Changing a nanobody against a phage ABA sandwich domain

The surface this nanobody covers combines the exposed edge of a β-strand with a neighbouring helix bearing both greasy and charged side chains. It belongs to a phage ABA sandwich domain-containing protein from Paenibacillus. All structures and effects on binding described here come from computer prediction, with no laboratory measurement behind them.

The target sequence is: MTREEILSREDILRMKPGRELDAKVALAVMGFKEITVVGSHYFTDPIDTSLKSYSSDISAAWEVVEKMRTKHKQYITIIDNPHLSYDVRFSEDKSAAFVRLSSLPHAICRAALLAVMDKEAEA

The starting nanobody is: QVQLVESGGGLVRTGGSLRLSCAASGSISNFKNLKWYRQAPGLQREWIATIDRDGKIDYASSVEGRFTGSRENEETVYLYLNNLEPEDTAVYYCEVTSKRFNISYWGQGTQVTVSS

Modelled complex:
């Protein structure tokens, strides 16, 4: 872990849906190398490509699910609860804790970041 | 979330001075470096100064001795432009980068115009 920026488990658990969460997912999960922000506009590589709304658009969030499977060898568990909340986790062996949120794209993004960070900590 | 806004640009005569500011909507002390760039029409963006977390400042040779950077607080940085020349005419930008995730935050720029 570098000293230039510290992203803790607690920081991830507090992240709201939005462009900062989307940017971190793009870099940590999706394999993009950099994000450029000009004012309120977020871009991925290559230049002029708009950052997808991973944490608010279910189509974009599903790309996270697929990347977690193919690149990170982590697979999703989703539990749909009666009161319009979702439990989501990514794991290889069902040992990971669930993220519970009312927004499925948000829960997918947060769970994906936690899984990637937890795997780094095991190394 | 960090947003950067540059200000302080304007029209000034050769030999004049300006103070540019870079204001952040969040703390910039969490980033290793804040950088100043400028871009003249039709040219590539040019690095001009870097201010690290400890307040140490490095300058491009083209501006060393004429430009001075300083950190005002965790949200605001200044760049003092002295002995301005027509060649300093450009849009000036500030930028910070999150090294862990390689996210670069840029302002929209402030225009500096130096007349002869």

Residues are numbered sequentially along each chain, without an antibody numbering scheme. At the start, the binder's CDR3 loop makes most of the contacts. Its Phe101 and Ile103 lean against the target's Leu27, while the backbone of its Asn102, Ser104 and framework Trp106 hydrogen bonds to the target's Ile35, Val37 and Gly39, much like an added strand. Each mutant is compared with the parent sequence, meaning the best design so far.

For the S98H/R100Y mutant, the predicted strength of binding grows. In CDR3, Ser98 has no lasting contact, whereas His98 reaches the target's Lys24. Arg100 touches only the target's Glu5, but Tyr100 lies against Glu4, Glu5 and Leu7 and hydrogen bonds to the Glu4 backbone. Both rings plausibly add buried surface, though their contributions cannot be separated. This mutant becomes the parent sequence.

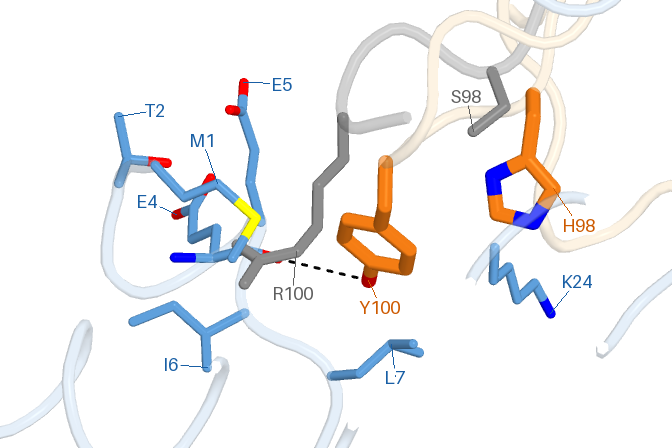
R100Y and S98H near the target's Glu4, Glu5, Leu7 and Lys24, with old side chains gray, new ones orange and target residues blue. In every panel, a dashed line is a polar contact in that particular model; the text follows the consensus of the predictions, so the two can differ.

N102Y/S104N likely makes a far looser binder, according to the prediction. In the parent, Asn102 hydrogen bonds to the backbone of the target's Lys33 and touches Glu34, and both changed positions pair with the target strand. The mutant finds no reliable placement. Larger side chains may disturb the pairing, but either change could be responsible.

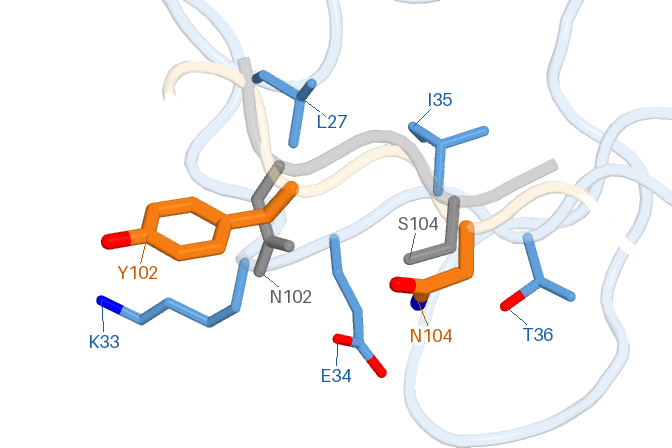
N102Y and S104N beside the target's Lys33, Glu34, Ile35 and Thr36.

In the model, Y100F/N102Y renders the binder much less sticky toward the target. Phe100 lacks the tyrosine hydroxyl, and Tyr102 replaces the small amide next to the target's Lys33. Again there is no trustworthy bound structure. Sharing N102Y with the previous mutant casts suspicion on that change without isolating it.

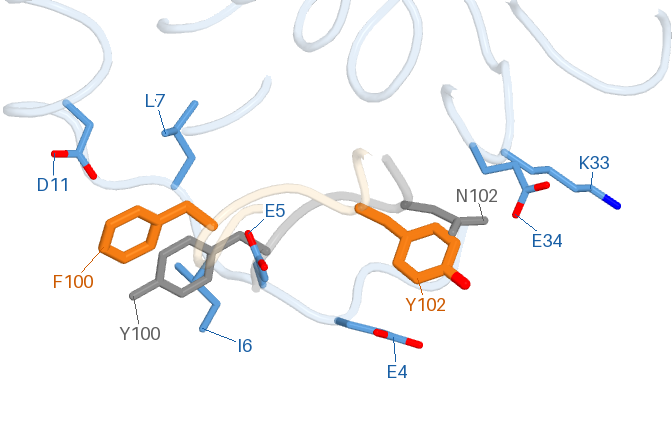
Y100F and N102Y with the target's Glu4, Leu7, Lys33 and Glu34.

With F101D, the computed strength of binding shrinks sharply. The parent's Phe101 rests against the target's Leu7, Lys24 and Leu27, while the mutant cannot be placed with confidence. Leucines and the hydrocarbon stem of a lysine suit an aromatic ring, and a short, charged aspartate probably cannot cover them.

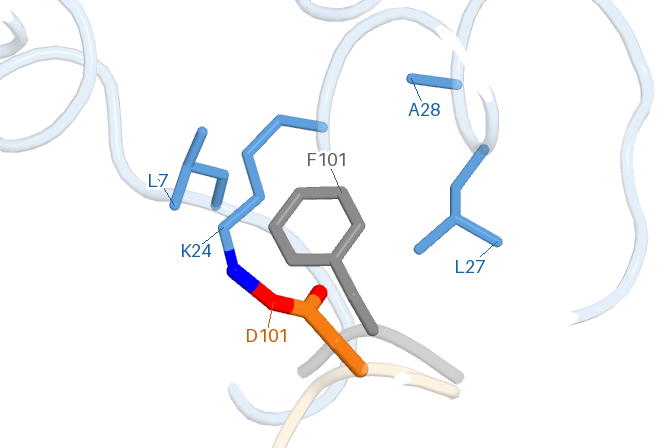
F101D facing the target's Leu7, Lys24, Leu27 and Ala28.

N102F/I103N is predicted to make a much looser binder. The parent's Ile103 nestles among the target's Ala23, Leu27 and Ile35, bridging helix and strand. Asn103 offers this greasy spot a polar group, and Phe102 has no side chain capable of hydrogen bonding to Lys33. Either could explain why no dependable complex emerges.

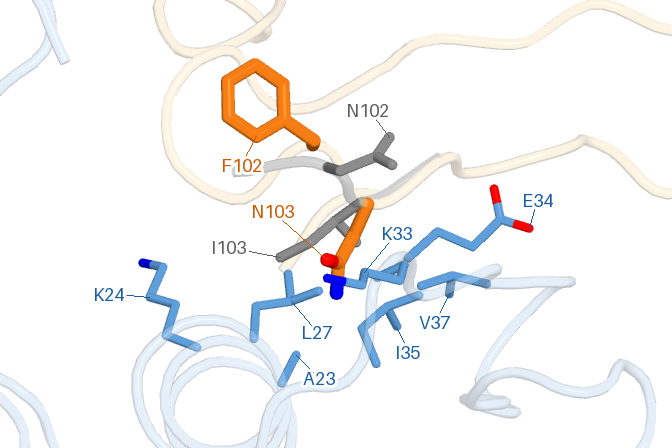
N102F and I103N, laid onto the earlier design's pose, near the target's Ala23, Leu27, Lys33 and Ile35.

F101W renders the binder stickier in the prediction. Trp101 keeps the target's Lys24 and Leu27 and trades Leu7 for Ala28, while the binder's His98 loses touch with Lys24. The broader indole ring presumably covers this face of the helix well enough to outweigh those losses. The change joins the parent sequence.

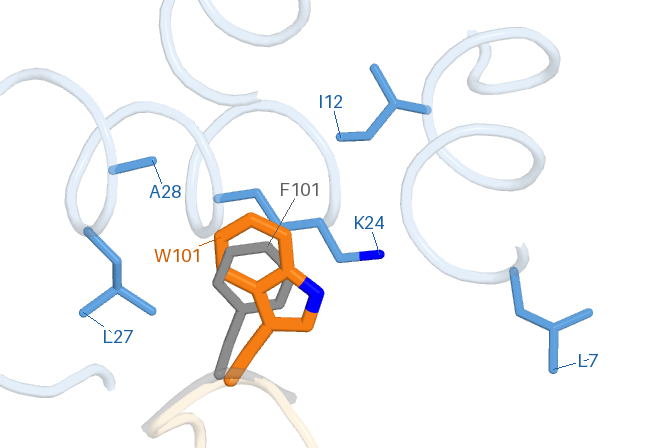
F101W against the target's Leu7, Lys24, Leu27 and Ala28.

For the Y100N mutant, the predicted strength of binding persists at about the same level. In the current parent, Tyr100 touches only the target's Glu4, and Asn100 merely grazes it. With Trp101 next door, a ring here seems to contribute little. The parent keeps Tyr100.

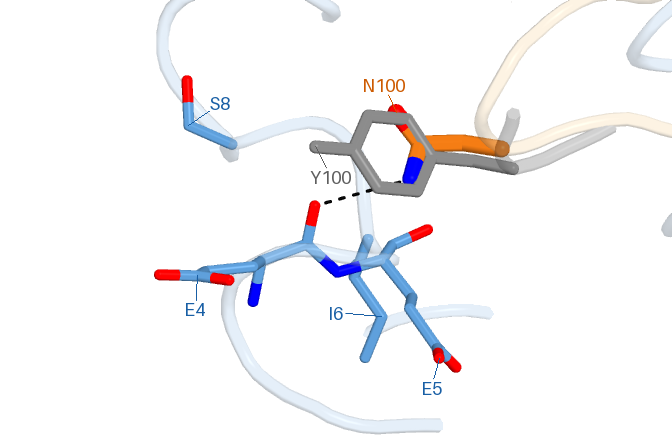
Y100N near the target's Glu4, Glu5 and Ile6.

W101Q is expected to make a far looser binder than the parent sequence. Gln101 holds no lasting contact where tryptophan covers the target's Lys24, Leu27 and Ala28, and the binder's Tyr105 loses its hydrogen bond to the target's Glu20. Since glutamine is neutral, the trouble at this position probably goes beyond charge to the loss of a broad nonpolar surface.

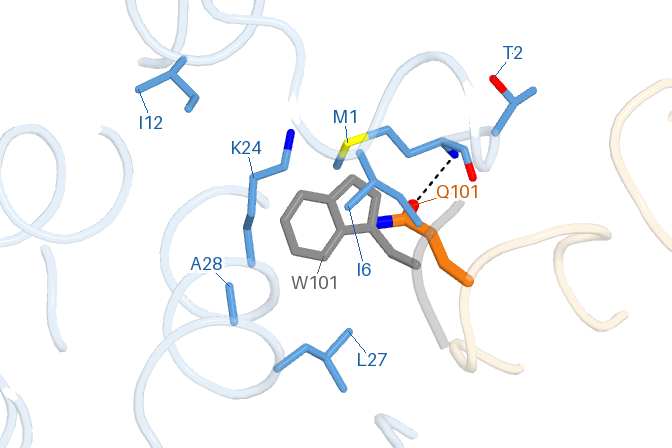
W101Q opposite the target's Lys24, Leu27 and Ala28.

Y105L leaves the modelled binder no more or less sticky. Tyr105, at the end of CDR3, hydrogen bonds to the target's Glu20 and touches Val37. Leu105 keeps only the Val37 contact, and the binder's Gln1 settles against the target's Tyr42. The hydrogen bond appears dispensable, perhaps because water can satisfy the glutamate instead. The parent is unchanged.

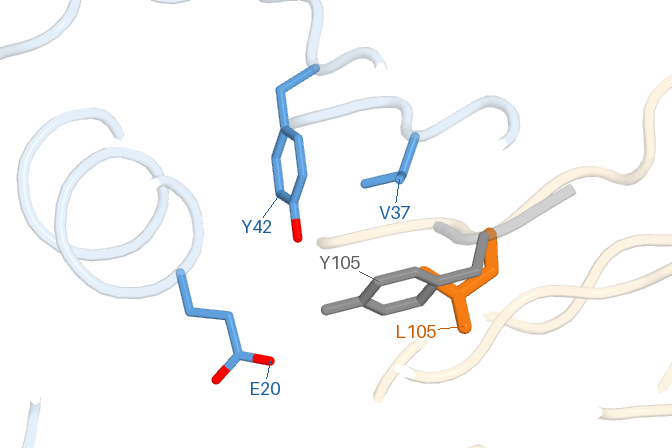
Y105L among the target's Glu20, Val37 and Tyr42.

With S104P, the predicted strength of binding falls steeply. Ser104 makes backbone hydrogen bonds with the target's Ile35 and Val37, and the mutant has no credible docked position. Proline lacks a backbone NH and constrains the chain, so it probably breaks the strand pairing.

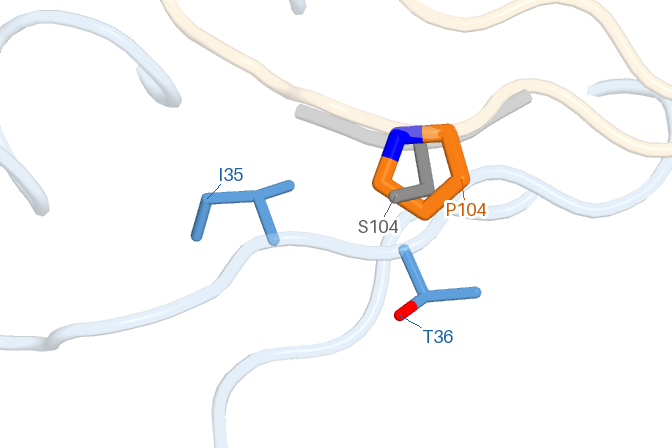
S104P alongside the target's Ile35 and Thr36.

N102S/Y105R makes a much looser binder in the calculation, with no reliable complex to inspect. Serine may be too short to reach the backbone of the target's Lys33, and arginine brings a charge beside the target's Val37, even though Glu20 is nearby. The two effects cannot be told apart.

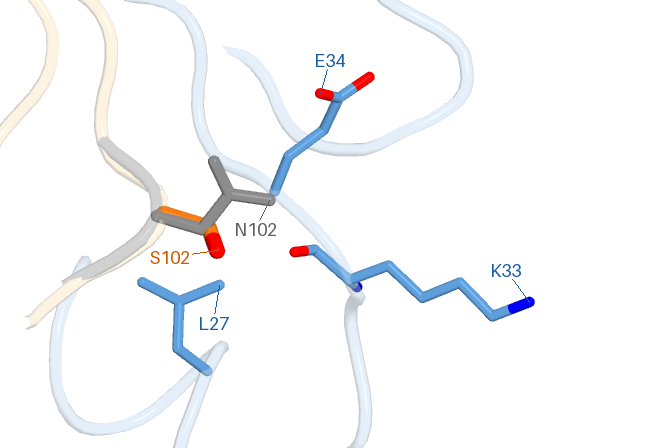
The N102S change near the target's Leu27, Lys33 and Glu34.

S104T leaves predicted stickiness essentially as it is. Thr104 makes the same backbone hydrogen bonds to the target's Ile35 and Val37 as serine. Threonine is comfortable in β-strands, and the contrast with proline suggests that this position works chiefly through its backbone. The parent retains Ser104.

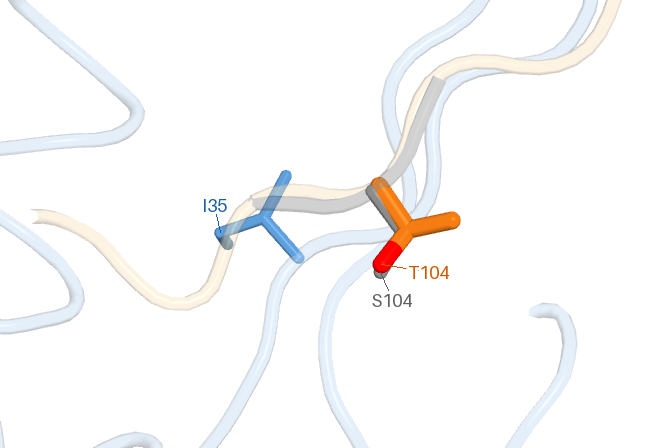
S104T next to the target's Ile35.

For the W101E/I103T mutant, the computed strength of binding shrinks greatly, and its placement is uncertain. Both binder side chains that cover the target's Leu27 become smaller and more polar. Earlier mutants suggest that losing the ring at 101 could suffice, so little can be concluded about Thr103.

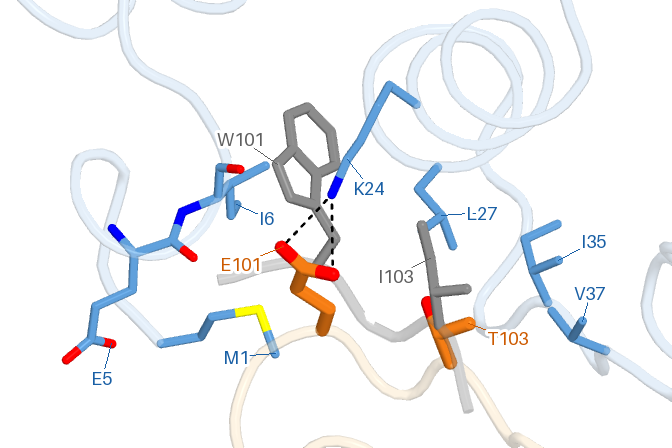
W101E and I103T around the target's Lys24, Leu27 and Ile35.

Y105M is predicted to make the binder neither tighter nor looser. Like leucine, Met105 gives up the target's Glu20 and stays against Val37, while the binder's Trp101 picks up the target's Leu7. A nonpolar contact with Val37 seems to be enough here. Tyr105 stays in the parent.

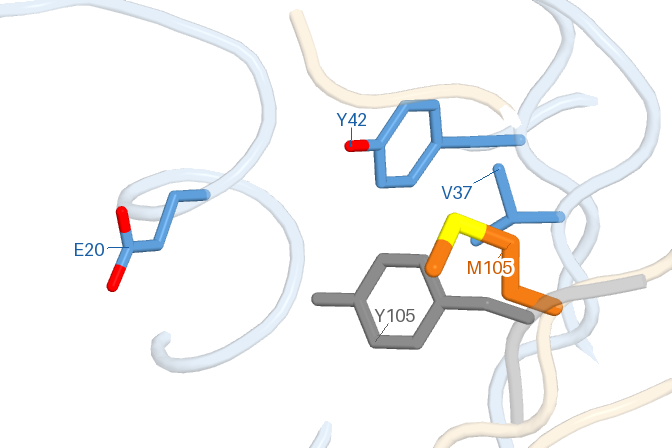
Y105M near the target's Glu20, Val37 and Tyr42.

N102W renders the modelled binder less sticky. Trp102 still touches the target's Glu34 and pairs with the Ile35 backbone, but the hydrogen bond to Lys33 disappears. New contacts, from the binder's Tyr100 to the target's Ile6 and from Trp101 to Arg3 and Leu7, do not compensate. This single change suggests that the asparagine's hydrogen bond matters, and that bulk here need not abolish the pairing.

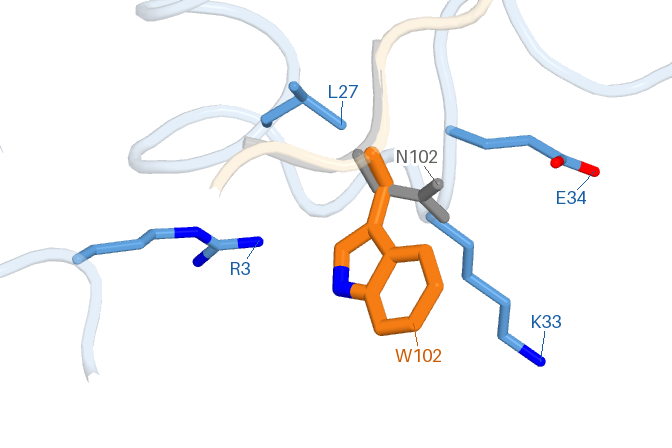
N102W beside the target's Leu27, Lys33 and Glu34.

With I28L, the predicted strength of binding grows. This binder position lies in CDR1, and neither isoleucine nor leucine keeps contact with the target. The contacts therefore offer no explanation, though an effect on loop shape is conceivable. Leu28 is carried into the parent sequence.

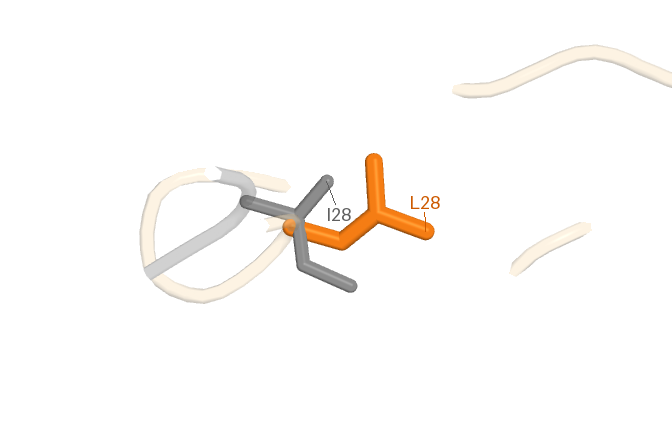
I28L, with no target residue close enough to be drawn.

Y100R/W101F, which restores two starting residues, is expected to make a far looser binder. Tyr100 has no persistent contact in this parent, whereas Arg100 touches the target's Ile6 and forms a salt bridge with Glu120. Phe101 keeps the target's Lys24 and Leu27, loses Ala28 and gains Leu7 and Met117. The result agrees with the earlier preference for tryptophan, but the contacts do not account for its size, and neither change is isolated.

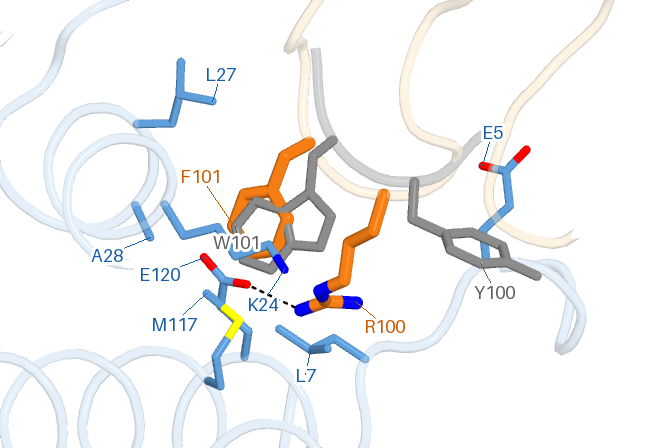
W101F and Y100R with the target's Leu7, Lys24, Leu27, Met117 and Glu120.

In the prediction, W101D renders the binder much less sticky. Asp101 forms a salt bridge with the target's Lys24 but gives up Leu27 and Ala28. The binder's Ser104 gains a hydrogen bond to the target's Ile35 backbone and its Trp106 meets Thr36, while its Gln1 and Tyr105 lose interactions with Glu20. An exposed ion pair seems a poor substitute for a buried ring.

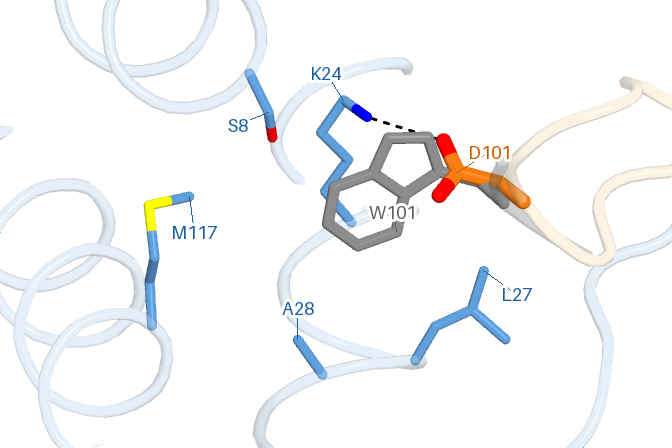
W101D facing the target's Lys24, Leu27 and Ala28.

The best design overall carries I28L/S98H/R100Y/F101W. It is predicted to bind far better than the starting nanobody, and its interface is modelled with confidence.

Its sequence is: QVQLVESGGGLVRTGGSLRLSCAASGSLSNFKNLKWYRQAPGLQREWIATIDRDGKIDYASSVEGRFTGSRENEETVYLYLNNLEPEDTAVYYCEVTHKYWNISYWGQGTQVTVSS

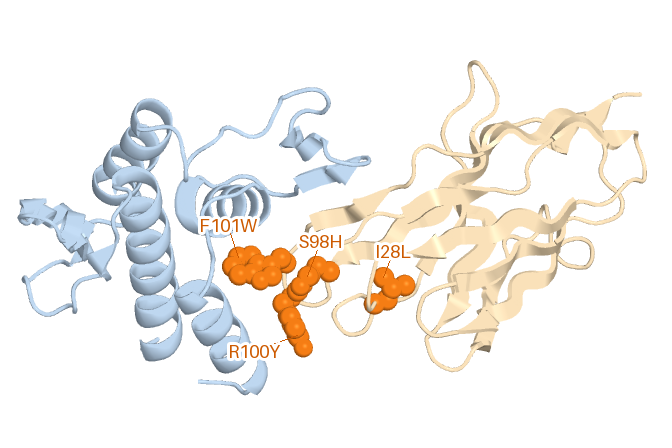
The whole final complex, with the target pale blue, the binder pale orange and side chains that differ from the start as orange spheres.

Against this target, the predictions favor a large aromatic side chain at binder position 101, preferably tryptophan, lying across the target's Lys24, Leu27 and Ala28. They favor asparagine at 102, where it can hydrogen bond to the backbone of the target's Lys33, and a serine or threonine at 104 that preserves pairing with the target's Ile35 and Val37, a pairing the binder's Trp106 continues. A nonpolar Ile103 against the target's Leu27 and Ile35 looks worth keeping, although it is only ever changed together with another residue.

There is more freedom at binder position 105, where tyrosine, leucine and methionine all cover the target's Val37, and at 100, where asparagine does about as well as tyrosine. Leu28 is favored for reasons the interface does not reveal, and His98 has no demonstrated benefit of its own. The predictions argue against polar or acidic residues at 101, proline at 104, and giving up Asn102, even when a replacement brings a new salt bridge or extra contacts elsewhere.